Interviewer: What are we starting with, and how does it sit? I have an antibody Fv and its target, a Bacillus sequence called Group-specific protein.

Target: MSKFNSDVQGVLQRILKEKQPELLWIVNCRDFSILEIETIHELRDILADELIEKGFDEQDNINDFGRDLEKLIDVFGDLLP

Starting design: VH: QVQLQESGPGLVKPSETLSLTCTVSGFPHDQLTVHWVRQAPGKGLEWLGVINVYDNTTYNTPFTSRLTISVDTSKNQFSLKLSSVTAADTAVYYCARLGPIRGGHWGQGTLVTVSS VL: EIVLTQSPDFQSVTPKEKVTITCRASQSIHDRLHWYQQKPDQSPKLLIKHASTLESGIPSRFSGSGSGTDFTLTINSLEAEDAATYYCQQAYKTPYTFGQGTKLEIK

Predicted complex (target, then binder):
Amino acid sequence: MSKFNSDVQGVLQRILKEKQPELLWIVNCRDFSILEIETIHELRDILADELIEKGFDEQDNINDFGRDLEKLIDVFGDLLP
Amino acid sequence: QVQLQESGPGLVKPSETLSLTCTVSGFPHDQLTVHWVRQAPGKGLEWLGVINVYDNTTYNTPFTSRLTISVDTSKNQFSLKLSSVTAADTAVYYCARLGPIRGGHWGQGTLVTVSS
Amino acid sequence: EIVLTQSPDFQSVTPKEKVTITCRASQSIHDRLHWYQQKPDQSPKLLIKHASTLESGIPSRFSGSGSGTDFTLTINSLEAEDAATYYCQQAYKTPYTFGQGTKLEIK
């Protein structure tokens, strides 16, 4: 069973398929305790870059994609000490 | 230690299908992602595509009609097929890991010559 | 597709001197740029990942810098064994792309 709801899982899959396919296996990961700290930082960096690029509208208000990205960033941030 | 090994015929006739296999060892099976890259003699590096063990693929745009990358997880084998080859497809073909954490591992490469 | 343009295409260099190779991306790739060294009849060898992180086992005379669109590989005291072709690669967006290469020779 995925650790993500279906909306957020799909967003992560699309980003990783485009940006870092080496990490795409994480979408299917059931046990996040196996994630190395370096991997968690890389994921959060990728997501933060996407947030800056596409997560805001022309008035600097966060859009729906940006809200999904914030959820993903928080999921992986909660795995850090 | 991670090892990648390309294999396949070194000579392919024009209009036929180039077929290569990459065998990977020393890496966690469920995390395995393999890229294919080629290099024509005296030329630069060209990314062909990528696949993971869940059969998610991405192909470089010029190759989408001719290229098939596949995986047989029971054998830790990744395959590349390139159809309708011409002399322009003569190159050294590599399978590789290109990721930021576990990347930088390349096979030795295998030369494929397309000639009559 | 993101185009990477390296400069120079070729350079002949005296040992012990500093060498600088540049890579320019056609759009921002943040820090998602890798540098490789390739010697004749060998596979590419990773030198620098994420613009500036030295790969384990690579001599400290190699360094990388830059972000966005402008990146630099520096060799701070050239050794004879550094004669090779150098490539940058972006890992920001598929299809991944490589620069055209920079060939270094020793005078």
């Amino acid at each position: 069973m995925s650790k993500f709801n279906s909306d957020v899982q799909g967003v992560l899959q699309r980003i990783l398929k485009e940006k870092q396919p080496e990490l795409l296996w994480i979408v299917n990961c059931r046990d996040f305790s196996i994630l190395e700290i370096e991997t968690i930082h890389e994921l959060r960096d990728i997501l933060a870059d996407e947030l800056i690029e596409k997560g805001f509208d022309e008035q600097d208000n966060i859009n729906d994609f940006g809200r999904d990205l914030e959820k993903l960033i928080d999921v992986f941030g909660d795995l850090l000490p | 230690q991670v090892q990648l090994q390309e294999s396949g015929p070194g000579l392919v006739k024009p209009s036929e299908t180039l077929s290569l296999t990459c065998t990977v060892s020393g890496f966690p099976h469920d995390q395995l992602t393999v890229h294919w890259v080629r290099q024509a003699p005296g030329k630069g590096l060209e990314w062909l595509g990528v696949i993971n063990v869940y059969d998610n693929t991405t192909y470089n745009t010029p190759f989408t009609s001719r290229l098939t990358i596949s995986v047989d997880t029971s054998k830790n084998q990744f395959s590349l097929k390139l159809s309708s080859v011409t002399a322009a497809d003569t190159a050294v073909y590599y399978c590789a890991r290109l990721g930021p954490i576990r990347g930088g591992h390349w096979g030795q490469g295998t030369l494929v010559t397309v000639s009559s | 597709e993101i185009v990477l343009t390296q400069s120079p295409d070729f350079q002949s260099v005296t040992p012990k001197e500093k060498v600088t190779i540049t890579c320019r991306a056609s759009q921002s790739i943040h820090d998602r740029l890798h540098w490789y060294q390739q010697k004749p009849d060998q596979s590419p060898k990773l030198l620098i990942k994420h613009a500036s992180t030295l790969e384990s086992g690579i001599p400290s005379r190699f360094s990388g810098s830059g972000s966005g669109t402008d990146f630099t590989l520096t060799i701070n005291s050239l050794e004879a064994e550094d004669a090779a072709t150098y490539y940058c690669q972006q890992a920001y967006k598929t299809p991944y792309t490589f620069g055209q290469g920079t060939k270094l020779e020793i005078k």

Designer: The structures, and every judgment that a change strengthens, weakens or preserves binding, are computed rather than measured. Numbering runs sequentially along each chain, and I label antibody residues heavy or light.

Both chains surround the target stretch from E18 to W25. Target E22 forms a salt bridge with heavy R97 and hydrogen bonds with heavy H35 and the CDR-H3 backbone. Target P21 rests against heavy V50, light T94 and light Y96, while light H30, R32 and H50 face acidic target residues.

Interviewer: In what direction, if any, would light H to I at position 30 move binding?

Designer: Downward, by prediction. This CDR-L1 histidine lies against target D49 and hydrogen-bonds to it, a bond isoleucine's side chain cannot make. The mutant has no reliable placement, so the cause is uncertain. The starting design remains our baseline.

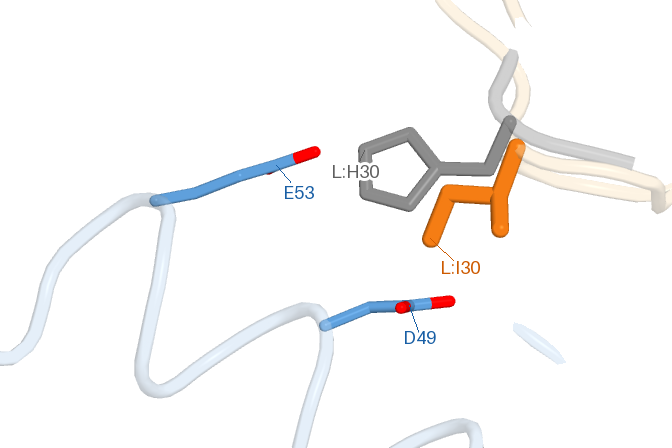
Light H to I at position 30, overlaid on the baseline pose, with the old side chain gray, the new one orange, and target D49 and E53 blue. Throughout, dashed lines are the polar contacts of just the one model drawn; the text goes by what most predictions agree on, which may be fewer bonds.

Interviewer: Should heavy D to E at position 55 be considered a gain-of-binding mutation?

Designer: No, it is predicted to lose binding. The CDR-H2 aspartate has no steady target contact, and glutamate keeps its charge while adding length. The mutant cannot be placed with confidence, and the contacts don't explain the loss.

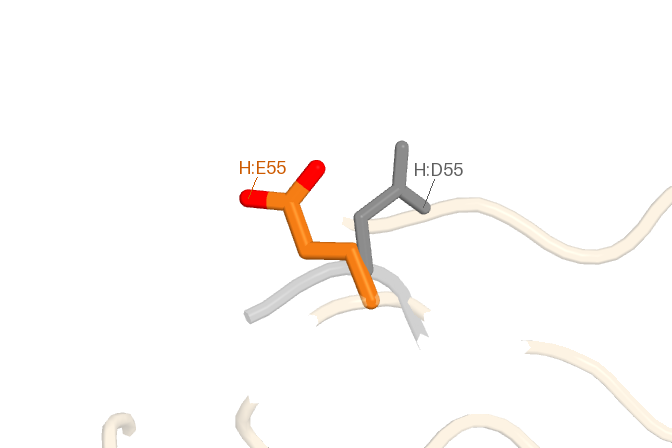
Heavy D to E at position 55, overlaid on the baseline pose, with no target residue close enough to show.

Interviewer: Hypothetically, would heavy N to D at position 56, heavy P to S at position 100 and light T to L at position 94 together make binding worse or better?

Designer: Better, in the predictions, and this becomes the baseline. In CDR-H3, heavy S100 hydrogen-bonds to target Q20 and E42, where proline only rests against them. Light L94 keeps threonine's backbone bond to target E18 and its contact with P21. Heavy D56 trades asparagine's packing against target L24 for glancing contact with K17 and L24. The bonds around target E22 also rearrange, and no single mutation can take the credit.

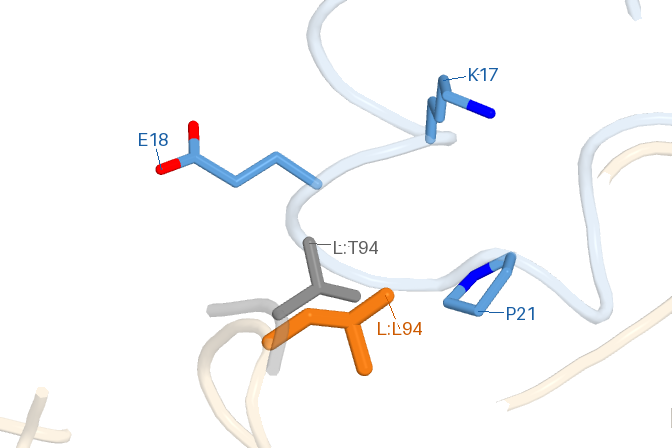
Light T to L at position 94, with target K17, E18 and P21.

Interviewer: Assume heavy S to H at position 100 and light H to N at position 50 are introduced. Is binding predicted to drop?

Designer: Yes, sharply, with no dependable pose. Heavy S100 bonds to target Q20 and E42, while light H50 in CDR-L2 now only grazes E42. A histidine ring may crowd the serine's site, though either mutation could be responsible.

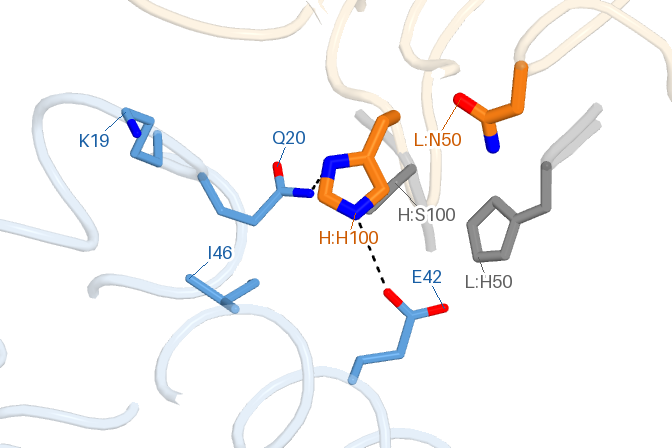
Heavy S to H at position 100 and light H to N at position 50, with target K19, Q20, E42 and I46.

Interviewer: On this baseline, which way, if any, would light H to I at position 30 move binding?

Designer: Far downward, as modelled. The histidine now hydrogen-bonds to both target D49 and E53. Losing those bonds may matter in this setting, but the mutant's pose is too uncertain to tell.

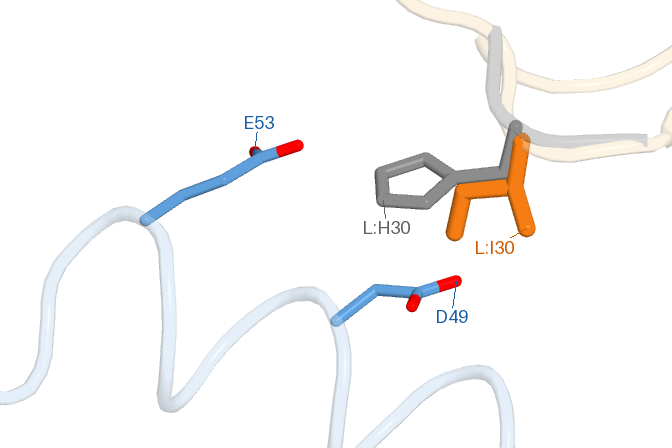
Light H to I at position 30, overlaid on the baseline pose beside target D49 and E53.

Interviewer: Does heavy D to L at position 56 with light R to L at position 32 count as a gain-of-binding mutant?

Designer: No, predicted binding falls steeply, and no clear pose emerges. Heavy D56 only brushes target K17 and L24, but light R32 forms salt bridges with target E42 and D49. Removing a positive charge from that acidic patch is a plausible cause, though it isn't isolated.

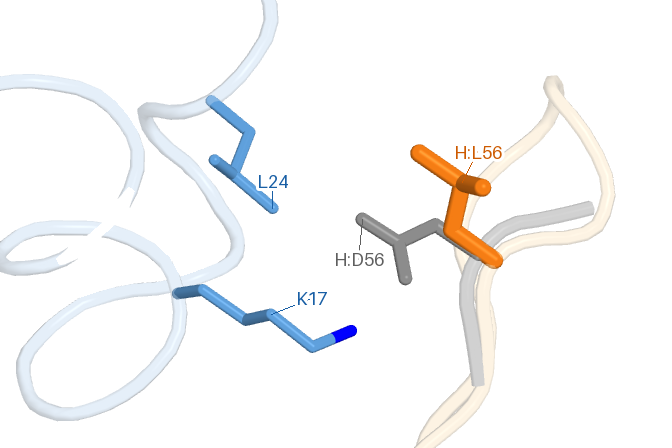
Heavy D to L at position 56, overlaid on the baseline pose beside target K17 and L24.

Interviewer: Would heavy N to A at position 52 make this a worse binder or a better one?

Designer: A better one, by prediction, and it becomes the baseline. The CDR-H2 asparagine hardly reaches target L24, whereas alanine sits against P21. Nearby, heavy V53 gains contact with target L24 and W25, and heavy Y54 bonds to target N28, although heavy I101 loses a backbone bond to target E22. A small nonpolar side chain probably lets the loop settle against this hydrophobic surface.

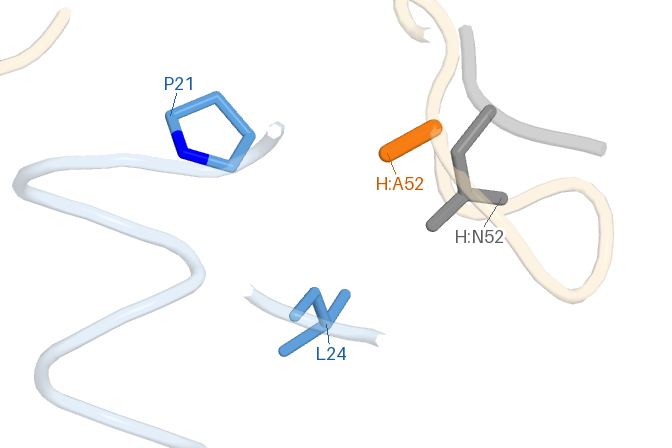
Heavy N to A at position 52, with target P21 and L24.

Interviewer: Suppose we introduce heavy D to E at position 30 and light H to I at position 30. Is binding predicted to drop?

Designer: No, it's predicted to rise, and both mutations join the baseline. Heavy position 30, in CDR-H1, has no steady contact with either side chain. Light I30 stays against target D49 but gives up histidine's hydrogen bonds. Light R32 shifts a salt bridge from target D49 to D45, heavy R102 gains one with target E36, and light A91 bonds to target Q20, while light Y92 loses its bond to target E53. Since isoleucine alone hurts earlier baselines, its effect may depend on the accompanying glutamate or on heavy A52.

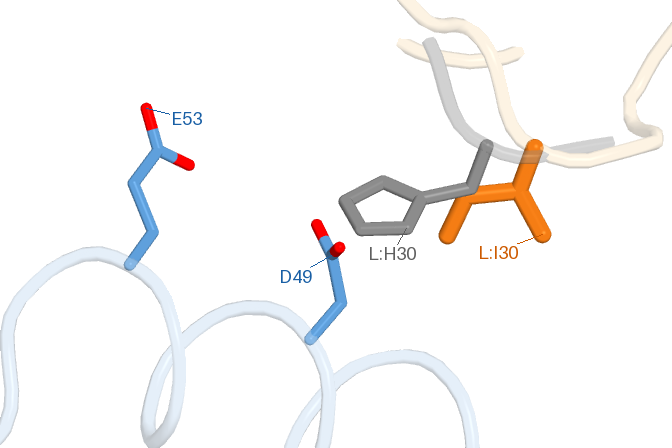
Light H to I at position 30, with target D49 and E53.

Interviewer: In what direction, if any, would heavy T to A at position 57 with light A to F at position 91 move binding?

Designer: Upward, as computed, giving a new baseline. Heavy A57 loses threonine's backbone bond to target K17, while light F91 in CDR-L3 keeps alanine's to target Q20. Contacts shift along CDR-H2: heavy A52 and V53 lose their packing, and heavy D55 gains a salt bridge to target K17 and contact with L24. That exchange may help, but I can't separate the two mutations.

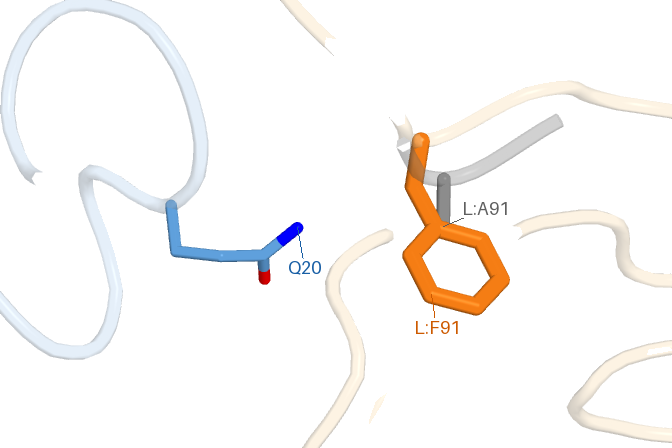
Light A to F at position 91, with target Q20.

Interviewer: Should heavy S to P at position 100 be considered a gain-of-binding mutation?

Designer: No, predicted binding is about level, so the baseline keeps serine. Proline replaces the hydrogen bonds to target Q20 and E42 with packing, and light H50 picks up a bond to E42. Either compact residue seems to suit this site.

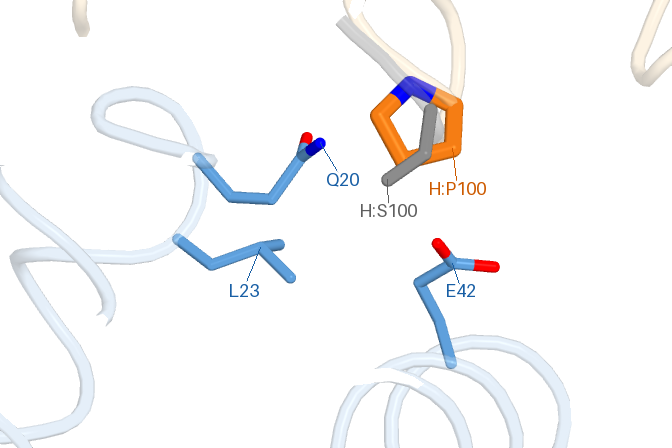
Heavy S to P at position 100, with target Q20, L23 and E42.

Interviewer: Hypothetically, would light Y to R at position 96 make binding worse or better?

Designer: Much worse, by prediction. Arginine keeps tyrosine's bonds to target Q20 and the K19 backbone, and adds a salt bridge to E22. But heavy R97 loses its own bridge to target E22, and heavy H35 loses packing there. The new charge appears to displace an established partner.

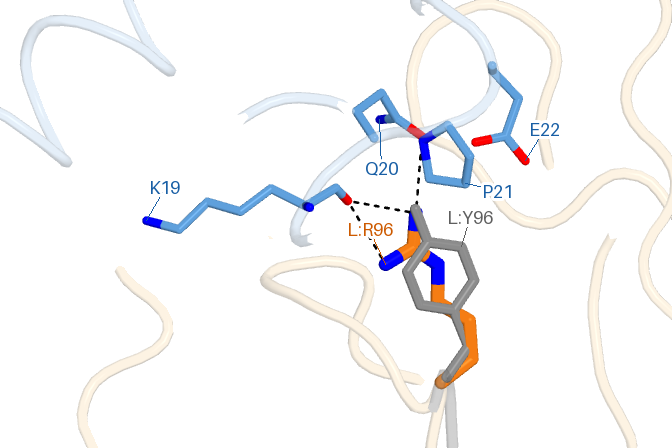
Light Y to R at position 96, with target K19, Q20, P21 and E22.

Interviewer: Assume heavy T to R at position 33. Is binding expected to drop?

Designer: Yes, a large drop is predicted. This CDR-H1 threonine fits against target P21 and E22. Arginine is probably too long for the space, though there is no trustworthy pose to confirm that.

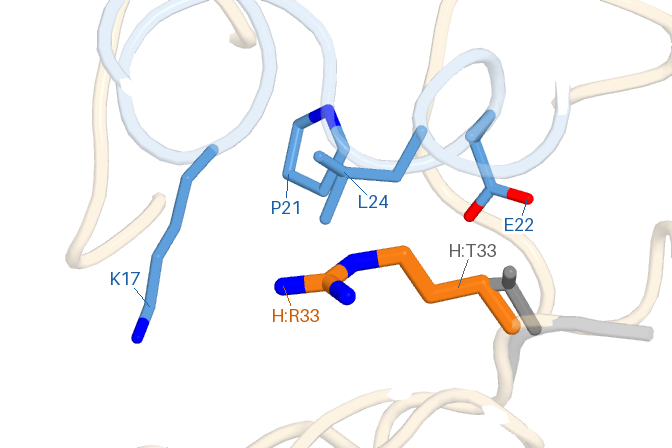
Heavy T to R at position 33, with target K17, P21, E22 and L24.

Interviewer: Which way, if any, would heavy L to F at position 98 with light F to S at position 91 move binding?

Designer: Steeply downward in the predictions, and the antibody sits differently. In the baseline, the backbones of heavy L98 and light F91 bond to target E22 and Q20, respectively. In the mutant, heavy F98 skims target E38 and light S91 bonds to target E36. The original side chains may help shape the loops for those backbone bonds.

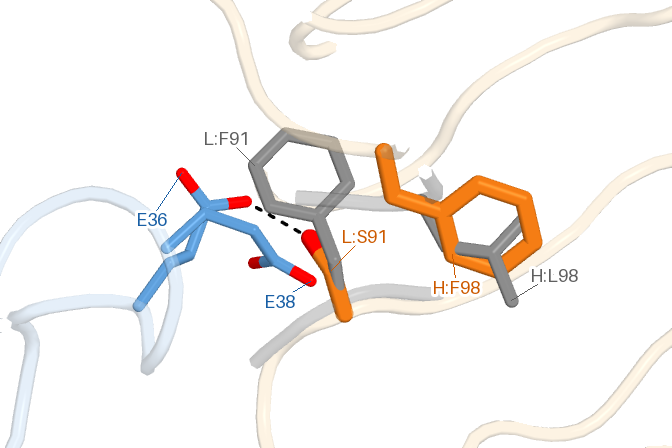
Heavy L to F at position 98 and light F to S at position 91, with the baseline overlaid on the new pose beside target E36 and E38.

Interviewer: Take heavy E to D at position 30, Q to E at position 31 and I to F at position 101. Is that a gain-of-binding mutant?

Designer: No, it shows a large predicted loss. Heavy positions 30 and 31 keep their contact with target W25, faint in the case of 30. Heavy I101 nestles among target L23, E38, T39 and E42, whereas phenylalanine meets L23 and W25. Losing that fit may hurt, but the other mutations could contribute.

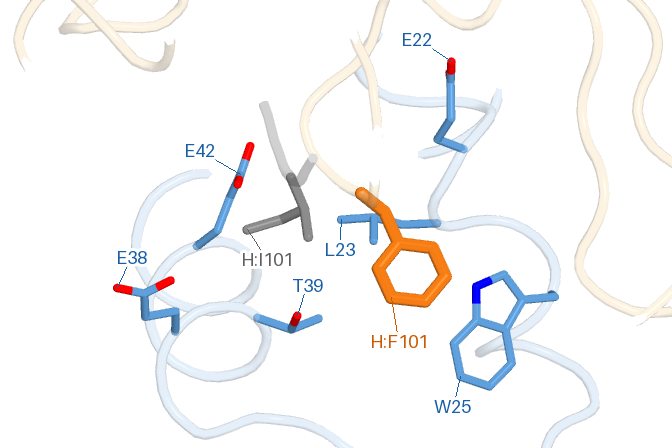
Heavy I to F at position 101, with target E22, L23, W25, E38, T39 and E42.

Interviewer: Would heavy Q to V at position 31, T to N at position 33 and D to E at position 56 make binding worse or better?

Designer: Far worse, as modelled. In the baseline, heavy Q31 lies against target W25, heavy T33 against target P21 and E22, and heavy D56 makes a backbone bond to target K17. With all three changed and no credible pose, the cause stays open.

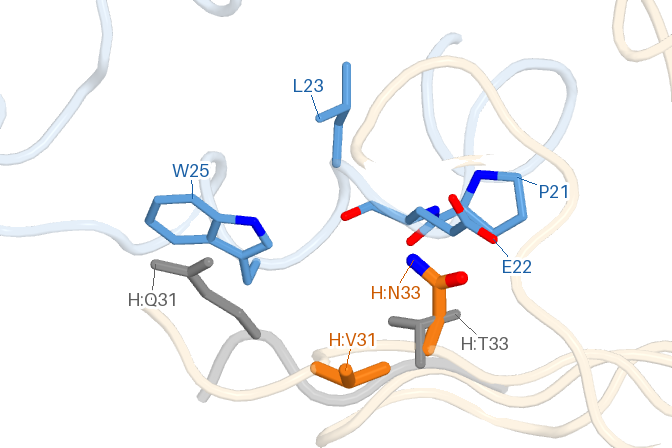
Heavy Q to V at position 31 and T to N at position 33, overlaid on the baseline pose beside target P21, E22, L23 and W25.

Interviewer: Which design comes out best overall?

Designer: The current baseline, which has a confidently modelled interface and is predicted to bind far better than the start. It carries heavy E30, A52, D56, A57 and S100, with light I30, F91 and L94.

Final design: VH: QVQLQESGPGLVKPSETLSLTCTVSGFPHEQLTVHWVRQAPGKGLEWLGVIAVYDDATYNTPFTSRLTISVDTSKNQFSLKLSSVTAADTAVYYCARLGSIRGGHWGQGTLVTVSS VL: EIVLTQSPDFQSVTPKEKVTITCRASQSIIDRLHWYQQKPDQSPKLLIKHASTLESGIPSRFSGSGSGTDFTLTINSLEAEDAATYYCQQFYKLPYTFGQGTKLEIK

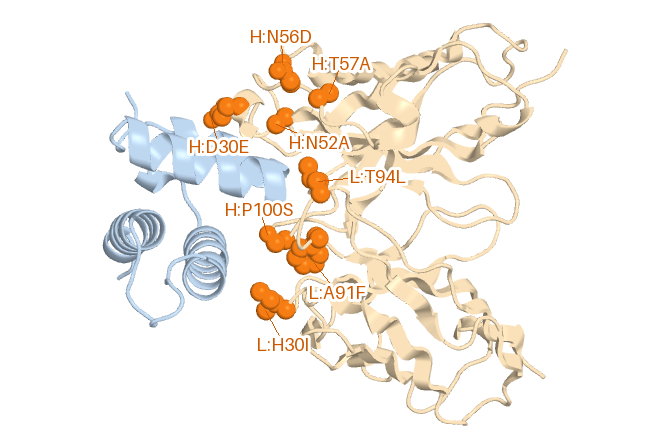
The whole final complex, with the target pale blue, the antibody pale orange, and side chains that differ from the start as orange spheres.

Interviewer: What does this target want from a binder?

Designer: The predictions favor a close fit around target Q20, P21 and E22. Heavy R97, heavy H35 and the CDR-H3 backbone hold the glutamate, light Y96 hydrogen-bonds to the glutamine, and heavy T33, heavy V50 and light L94 cover the proline. They also favor compact residues nearby: alanine at heavy 52, and serine or proline at heavy 100.

Farther out, the favored design pairs opposite charges: light R32 with target E42, heavy R102 with target E36, and heavy D55 with target K17. Heavy I101 supplies branched, nonpolar packing against the neighboring helix.

The predictions argue against a long side chain at heavy 33 or a competing positive charge at light 96. Less certainly, since these come in combinations, they discourage aromatic rings at heavy 98, 100 and 101, and removing light R32's charge. Isoleucine at light 30 appears acceptable only in some settings, so a mutation is best judged together with the sequence around it.